Side-chain swaps in a nanobody against a Rhodobacterales polyketide cyclase

The target is a polyketide cyclase from Rhodobacterales: MSIKQTAHDFCEACDAGKGWDVCKEWCAEDAVFSVQADALAEIKSLAEYTEWAKGLLTPMPEARAEFKSLAVDEDAGRAILYAVFHGTHTADAGNGAPTGRKVSSDYVYVLDFDGPKIRGMTKVWNDVHALTQLGWM

The starting nanobody, numbered sequentially like the target, is: EVQLQESGGGLVQAGGSLRLSCAASGRTGNIISTGWFRQAPGKEREFVAEIQVKIGQPYYADSVKGRFTISRDNAKNTVYLQMNSLKPEDTAVYYCAALSFSRPGSAYWGQGTQVTVSS

Here is the predicted structure of the unmutated complex.
Amino acid sequence: MSIKQTAHDFCEACDAGKGWDVCKEWCAEDAVFSVQADALAEIKSLAEYTEWAKGLLTPMPEARAEFKSLAVDEDAGRAILYAVFHGTHTADAGNGAPTGRKVSSDYVYVLDFDGPKIRGMTKVWNDVHALTQLGWM
Amino acid sequence: EVQLQESGGGLVQAGGSLRLSCAASGRTGNIISTGWFRQAPGKEREFVAEIQVKIGQPYYADSVKGRFTISRDNAKNTVYLQMNSLKPEDTAVYYCAALSFSRPGSAYWGQGTQVTVSS
């Protein structure tokens, strides 16, 4: 399986909220996560990130990722996904009424491979813009 | 982690007032909303009121509209529920709850504070 196909399949499962039990199939055991966005500052592994992404479906059960482009740098062992997250706050997350606010948020995943497995991912993302749309920031 | 501590419960006669407080500590900067739920013995927990922290929008259950007011003190990381014109039907354990972006699938809960309204 190519790193392009692996990157696609991982990103699809991750952003569908399948969680680490599913997503670990494509990853090194201790795959790491890096991001500059302060909203995710405590997340350090892909295990943690995939569980965080799964949790987003509780307030936004109809959320979806729109994949715009996937490119591979074969010599670097790296895949790069440009995508847009779409969501609407329609469900009670256990503390009150949903707002009905919508989000449309660009992000980039940079996936680094160790052979056939993802060893790490960097997310490039404007958390403030996304969270402001939702009224969460 | 976010920790929530309720206070201000007690015994009050019908028609009286109480103010509940919910003090948040820990990683409070990621809190999206804070609200109140209540549970009477033998009944399901029900929504009372909430405030969206950043936009300041309050929401109320129909049963408390006009009697209860939710507010926030940003400097103290504290949310208040002013309960006026209390009725025996308001008797319950009141729980503070907060939704945080760092854990969007599950709310943080306080321990609860008893409110008892006598006739």
């Amino acid at each position: 399986m190519s790193i392009k196909q692996t990157a696609h399949d991982f990103c699809e499962a991750c952003d569908a909220g399948k969680g680490w039990d599913v997503c670990k199939e494509w990853c090194a055991e201790d795959a790491v996560f890096s991001v500059q966005a302060d909203a995710l500052a405590e997340i350090k592994s892909l295990a943690e990130y995939t569980e965080w992404a799964k949790g987003l479906l509780t307030p936004m059960p109809e959320a979806r990722a729109e994949f715009k482009s996937l490119a591979v740098d074969e010599d670097a062992g790296r895949a790069i996904l440009y995508a847009v997250f779409h969501g609407t706050h329609t469900a009670d997350a256990g503390n009150g009424a949903p707002t009905g606010r919508k989000v449309s948020s660009d992000y980039v995943y940079v996936l680094d491979f160790d052979g056939p497995k993802i060893r790490g991912m960097t997310k490039v993302w404007n958390d403030v813009h996304a969270l402001t749309q939702l009224g969460w920031m | 982690e976010v920790q929530l501590q309720e206070s201000g419960g007690g015994l009050v006669q019908a028609g009286g007032s109480l103010r509940l407080s919910c003090a948040a500590s820990g990683r409070t900067g990621n809190i999206i909303s804070t609200g109140w739920f209540r549970q009477a013995p033998g009944k399901e927990r029900e929504f009372v009121a909430e405030i969206q922290v950043k936009i300041g929008q309050p929401y109320y259950a129909d049963s408390v509209k006009g009697r209860f007011t939710i507010s926030r003190d940003n400097a103290k990381n504290t949310v208040y529920l002013q309960m006026n014109s209390l009725k025996p039907e308001d008797t319950a354990v009141y729980y503070c709850a907060a939704l945080s972006f760092s854990r969007p699938g599950s709310a943080y809960w306080g321990q609860g504070t008893q409110v008892t309204v006598s006739s």

All structures and binding outcomes described here are computed predictions, not measurements.

Round 1 makes the swap L99W in CDR3, and predicted binding is improved. Binder L99 rests against target A93 and N95, while tryptophan keeps both and also reaches target P59, H89, G96 and W136. The large ring probably fills space that leucine leaves empty, outweighing the loss of a hydrogen bond from binder S33 to target N95. This variant becomes the parent sequence, the one against which further swaps are compared.

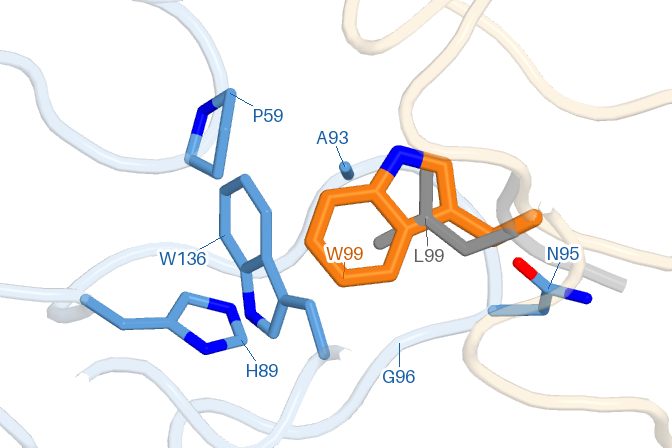
L99W is shown with the old side chain in gray, the new one in orange, and target P59, H89, A93, N95, G96 and W136 in blue. The close-ups each come from a single predicted structure, whose polar contacts are dashed; the text counts only contacts that most of the models share.

Round 2 tests I55P in CDR2 and leaves predicted binding essentially unchanged. The isoleucine only grazes target T99, R101 and G135, and proline makes no lasting contact, so this side chain appears to contribute little. The parent sequence stays as it is.

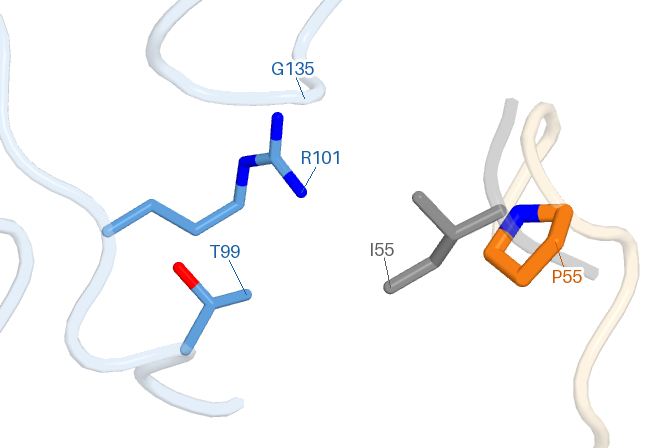
I55P is shown with target T99, R101 and G135.

In round 3, the CDR3 swap G105S makes no appreciable difference to predicted binding. Glycine lightly brushes target G55 and T58, whereas serine settles against G55, and binder P104 gains contact with target P59. These additions seem to be worth little, and the swap is not kept.

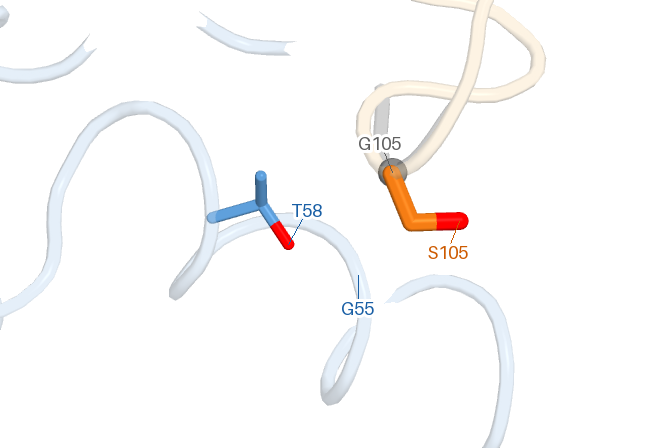
G105S is shown with target G55 and T58.

Round 4 introduces I32L in CDR1, which is expected to hurt binding. Both isomers lie against target W136, but with leucine, binder W99 loses its contact with target H89. The different branching may disturb how that tryptophan sits, even though hydrophobicity is preserved. I32 is retained.

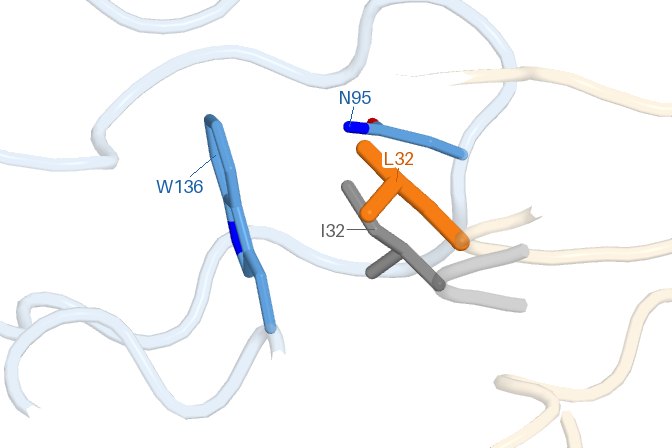
I32L is shown with target N95 and W136.

With F101I in CDR3, the round 5 variant is expected to be a stronger binder. Isoleucine keeps the phenylalanine's contacts with target A39, L131 and W136 and its backbone hydrogen bond to target W52, giving up only target M137. Binder G105 gains a main-chain hydrogen bond with target G55, while binder Q52 loses one to the backbone of target A97. The smaller hydrophobic group may let the loop fit this nonpolar patch more comfortably. F101I joins the parent sequence.

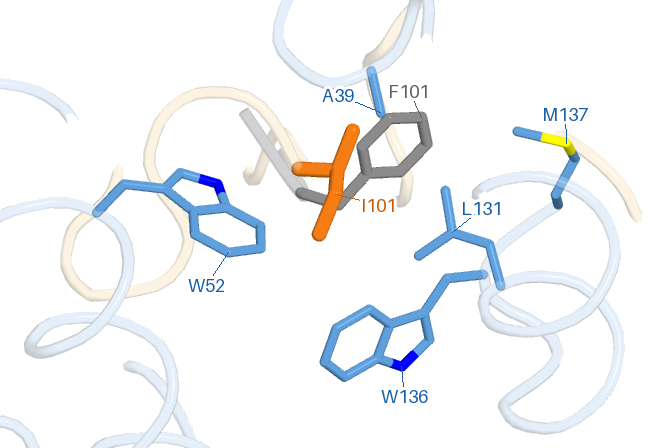
F101I is shown with target A39, W52, L131, W136 and M137.

Round 6 combines Y59P in CDR2 with I101V, P104V and G105R in CDR3, and predicted binding is greatly reduced. Binder position 59 has no stable contact before or after. The shorter V101 no longer reaches target W136, V104 trades target W52 for target P59, and R105 touches target G55 without the glycine's backbone hydrogen bond. Poorer packing on the target's tryptophans is a plausible cause, as is backbone strain from adding and removing prolines, but no single swap can be blamed. None is kept.

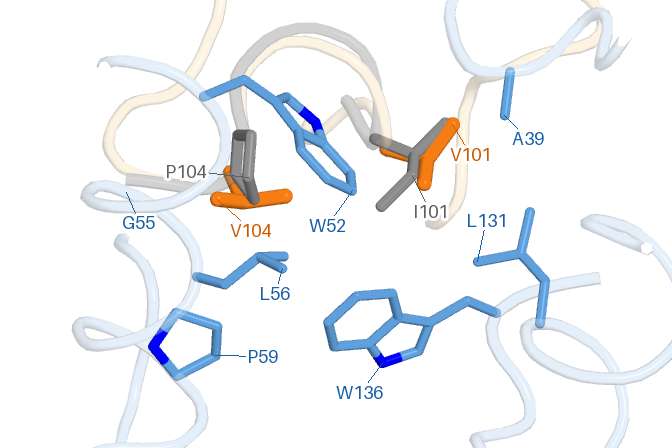
P104V and I101V are shown with target A39, W52, G55, L56, P59, L131 and W136.

Round 7 makes N30K in CDR1, with predicted binding about the same. Asparagine only skims target D38 and A39, while lysine lies against both and hydrogen bonds to the D38 backbone. The cost of ordering a long, flexible side chain may offset that gain. The parent sequence is unchanged.

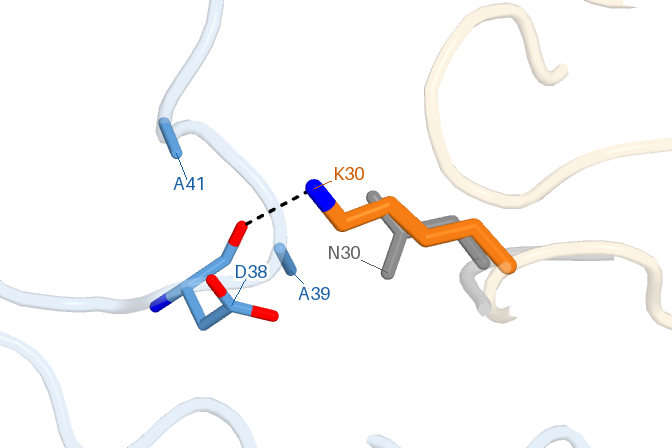
N30K is shown with target D38, A39 and A41.

In round 8, Q52Y in CDR2 is expected to help binding. Glutamine makes only glancing contact with target A97, T99 and G135. Tyrosine sits against target H89, G96 and T99 and hydrogen bonds to the backbone of G96 and A97, and binder E50 also engages this loop more fully. A rigid ring with a polar tip probably suits a stretch whose small residues leave the main chain accessible. The swap is carried forward, although binder G105 loses its bond to target G55.

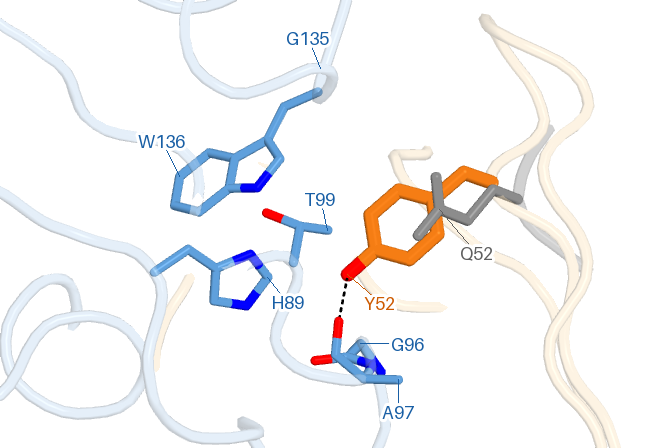
Q52Y is shown with target H89, G96, A97 and T99.

Round 9 brings together I32M in CDR1, Y52R in CDR2, and I101E and S102R in CDR3, and the result is expected to be a far weaker binder. In the parent sequence, I32 and I101 cover nonpolar surface including target W136, Y52 holds the loop around target G96, and S102 hydrogen bonds to target E42. The variant cannot be placed reliably on the target, so its contacts offer no explanation. Burying a charge at binder position 101 could be costly, but this is conjecture. All four swaps are dropped.

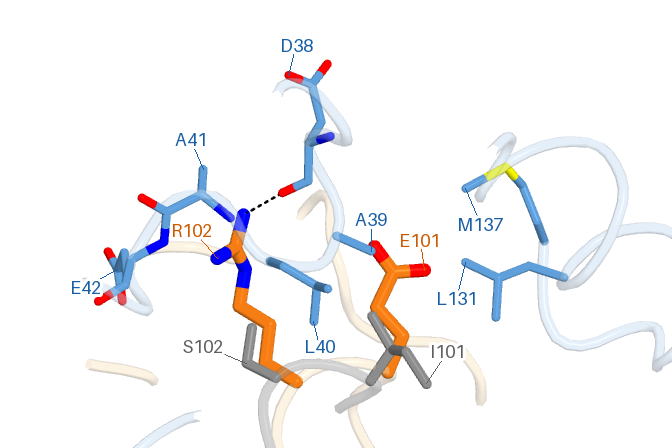
I101E and S102R are shown with target D38, A39, E42, L131 and M137.

Round 10 pairs S33Y and T34K in CDR1 with I101L and S102D in CDR3, and predicted binding falls sharply. Binder Y33 keeps the hydrogen bond to target N95 and L101 keeps the isoleucine's partners, while K34 has no persistent contact. D102 loses the serine's hydrogen bond to target E42, and binder E50 and Y52 loosen their hold on target G96. An acidic residue replacing a glutamate's partner may be unfavorable, though its effect is not isolated. The parent sequence stands.

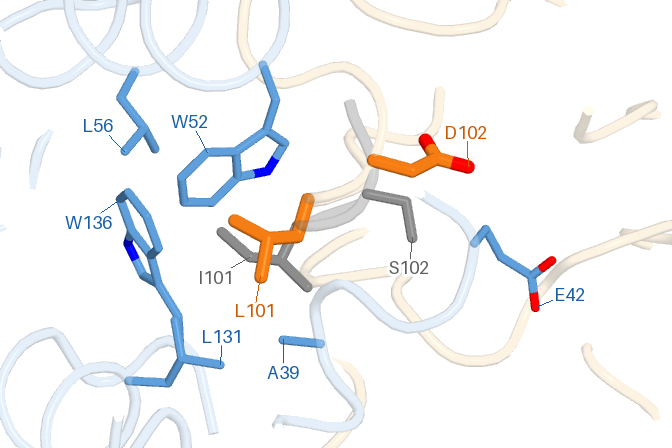
I101L and S102D are shown with target A39, E42, W52, L56, L131 and W136.

Round 11 pairs N30K and T34V in CDR1 with P104L and G105D in CDR3, and predicted binding is improved. Binder K30 hydrogen bonds to the backbone of target D38 and A39, while V34 makes no lasting contact. L104 keeps the proline's contacts with target W52 and L56 and exchanges G55 for W136, and D105 rests on target T58. Binder framework residue F47 now meets target G96, and binder E50 trades a hydrogen bond to G96 for one to target N95. Better hydrophobic coverage by leucine is one possible explanation, and N30K alone is neutral in round 7, but the gain belongs to the set. All four swaps enter the parent sequence.

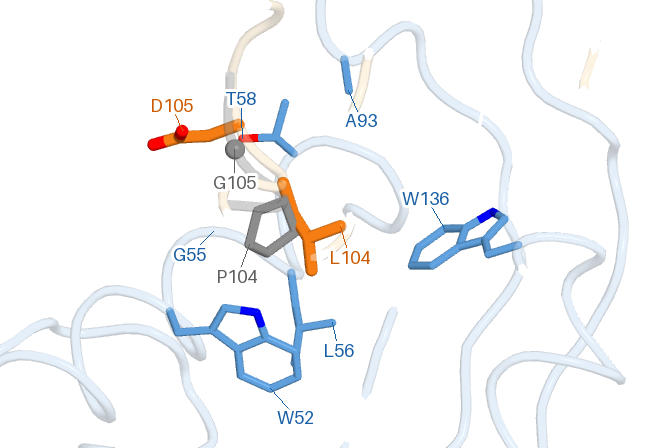
P104L and G105D are shown with target W52, G55, L56, T58, A93 and W136.

Round 12 applies the CDR2 reversion Y52Q, which is expected to hurt binding severely. Tyrosine's packing against target H89 and T99 and its hydrogen bond to the target A97 backbone give way to marginal contacts. Binder F47 and E50 also lose their contacts with target G96 and N95, respectively, and new CDR3 contacts with target G94 and N95 evidently do not compensate. Together with round 8, this single swap points to the tyrosine as an anchor, and it stays.

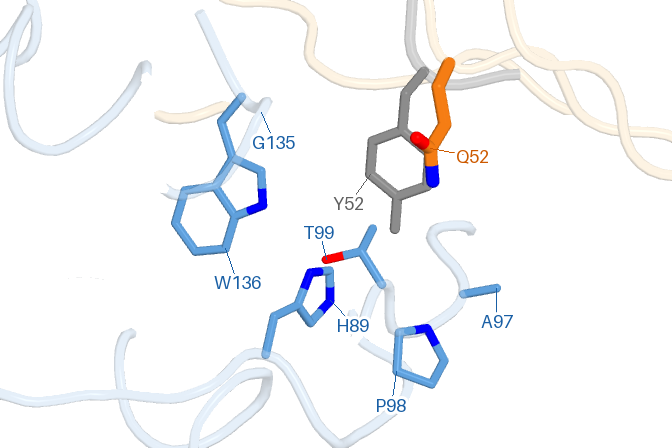
Y52Q is shown with target H89, A97, P98 and T99.

After R27Q in CDR1, predicted binding in round 13 is effectively unchanged. Arginine forms a salt bridge with target E42, which glutamine hardly reaches. The ion pair may be worth little because water competes for both charges. The parent sequence keeps R27.

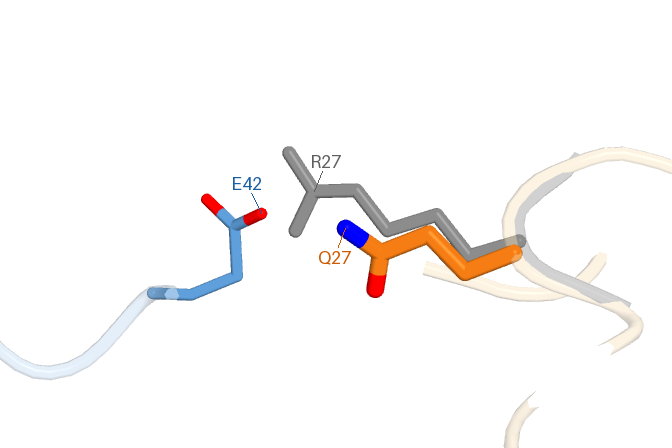
R27Q is shown with target E42.

Round 14 combines R27L in CDR1, Y52H and Y59D in CDR2, and D105R in CDR3, giving what is expected to be a much weaker binder. Binder L27 loses the salt bridge to target E42, and H52 contacts target W136 in place of H89, A97 and T99. D59 still touches target A97 but brings a negative charge close to target D92. R105 forms a salt bridge with target E51 while approaching the positive target K54. Loss of the tyrosine and charge repulsion probably both contribute, and the set is discarded.

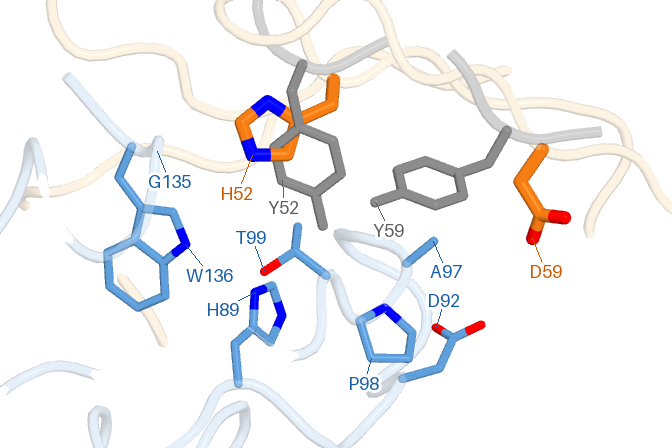
Y52H and Y59D are shown with target H89, D92, A97, T99 and W136.

In round 15, E50N, Y52I and Y59N in CDR2 accompany W99Y in CDR3, and predicted binding is strongly reduced. Where binder E50 engages target N95, G96 and A97, asparagine only bonds to the N95 backbone. I52 retains just target T99, N59 stays on target A97, and Y99 loses target H89 and W136. Neither binder position 52 nor 99 now reaches H89, which suggests a weakened grip on this region, although the individual effects cannot be separated. None of these swaps is adopted.

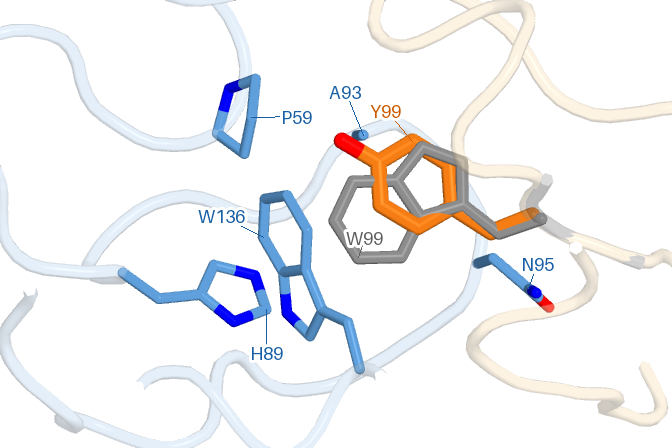
W99Y is shown with target P59, H89, A93, N95 and W136.

Round 16 tests Y59K in CDR2, and predicted binding is reduced. The tyrosine lies against target A97, which lysine scarcely contacts. Binder E50 and Y52 gain hydrogen bonds to the target G96 backbone, but E50 loses target N95 and binder F47 loses G96. The ring may help to position its neighbors along the target loop, and Y59 is retained.

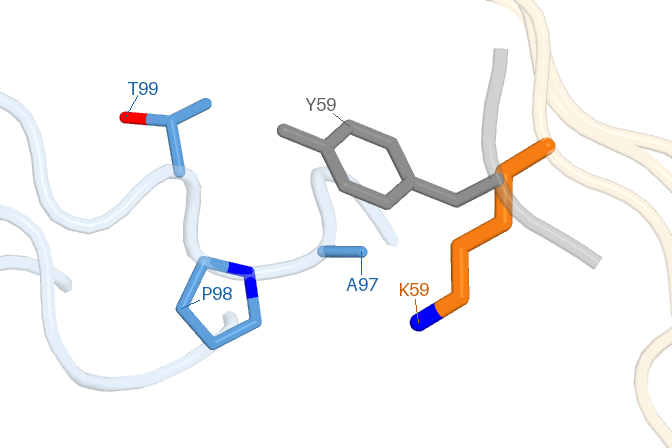
Y59K is shown with target A97, P98 and T99.

Round 17 makes D105S in CDR3, which is expected neither to help nor to hurt. Aspartate's contact with target T58 is replaced by faint contacts with target G55, T58 and A93. The negative charge therefore seems dispensable and is unlikely to account for the gain in round 11. The swap is not kept.

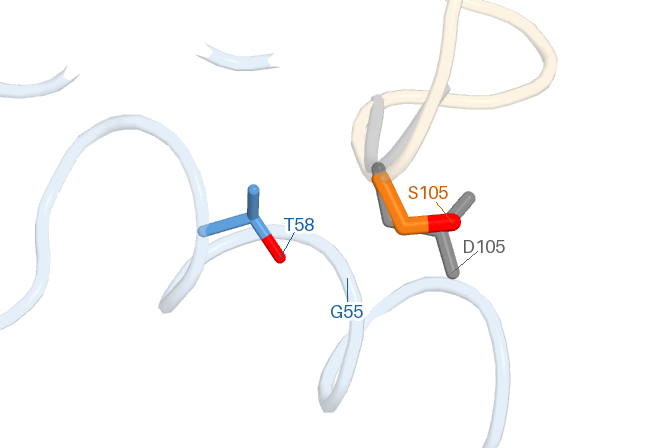
D105S is shown with target G55 and T58.

The best design overall is the parent sequence from round 11, carrying N30K, T34V, Q52Y, L99W, F101I, P104L and G105D. It is expected to be a far stronger binder than the starting nanobody, and its interface is predicted with confidence.

Its sequence is: EVQLQESGGGLVQAGGSLRLSCAASGRTGKIISVGWFRQAPGKEREFVAEIYVKIGQPYYADSVKGRFTISRDNAKNTVYLQMNSLKPEDTAVYYCAAWSISRLDSAYWGQGTQVTVSS

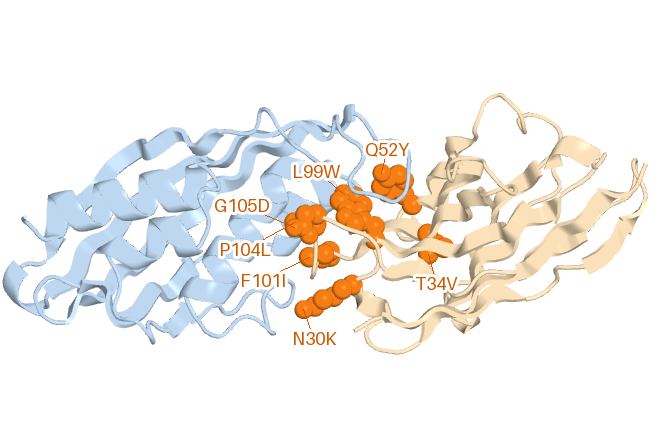
The whole final complex is shown with the target in pale blue, the binder in pale orange, and side chains that differ from the start as orange spheres.

The predictions favor a binder that grips the target segment from H89 to T99 with aromatic side chains. The clearest support is for tryptophan at binder position 99, which spans from that segment to target P59 and W136, and tyrosine at 52, which combines packing with hydrogen bonding to the target backbone. Binder Y59 is preferred to lysine against target A97, and binder S33 and E50 supply hydrogen bonds to target N95, though neither is tested alone. On the nonpolar surface formed by target A39, W52, L56, L131 and W136, the predictions favor branched hydrophobic residues: isoleucine at binder positions 32 and 101 and, less certainly, leucine at 104.

Binder positions 27, 30, 55 and 105 tolerate the single swaps tried, so an extra salt bridge or hydrogen bond there need not improve predicted binding. The predictions argue against replacing binder Y52 or Y59 and against treating leucine as equivalent to I32. On the weaker evidence of combined swaps, they also discourage shrinking binder W99, charging position 101, and placing acidic side chains near target E42 or D92.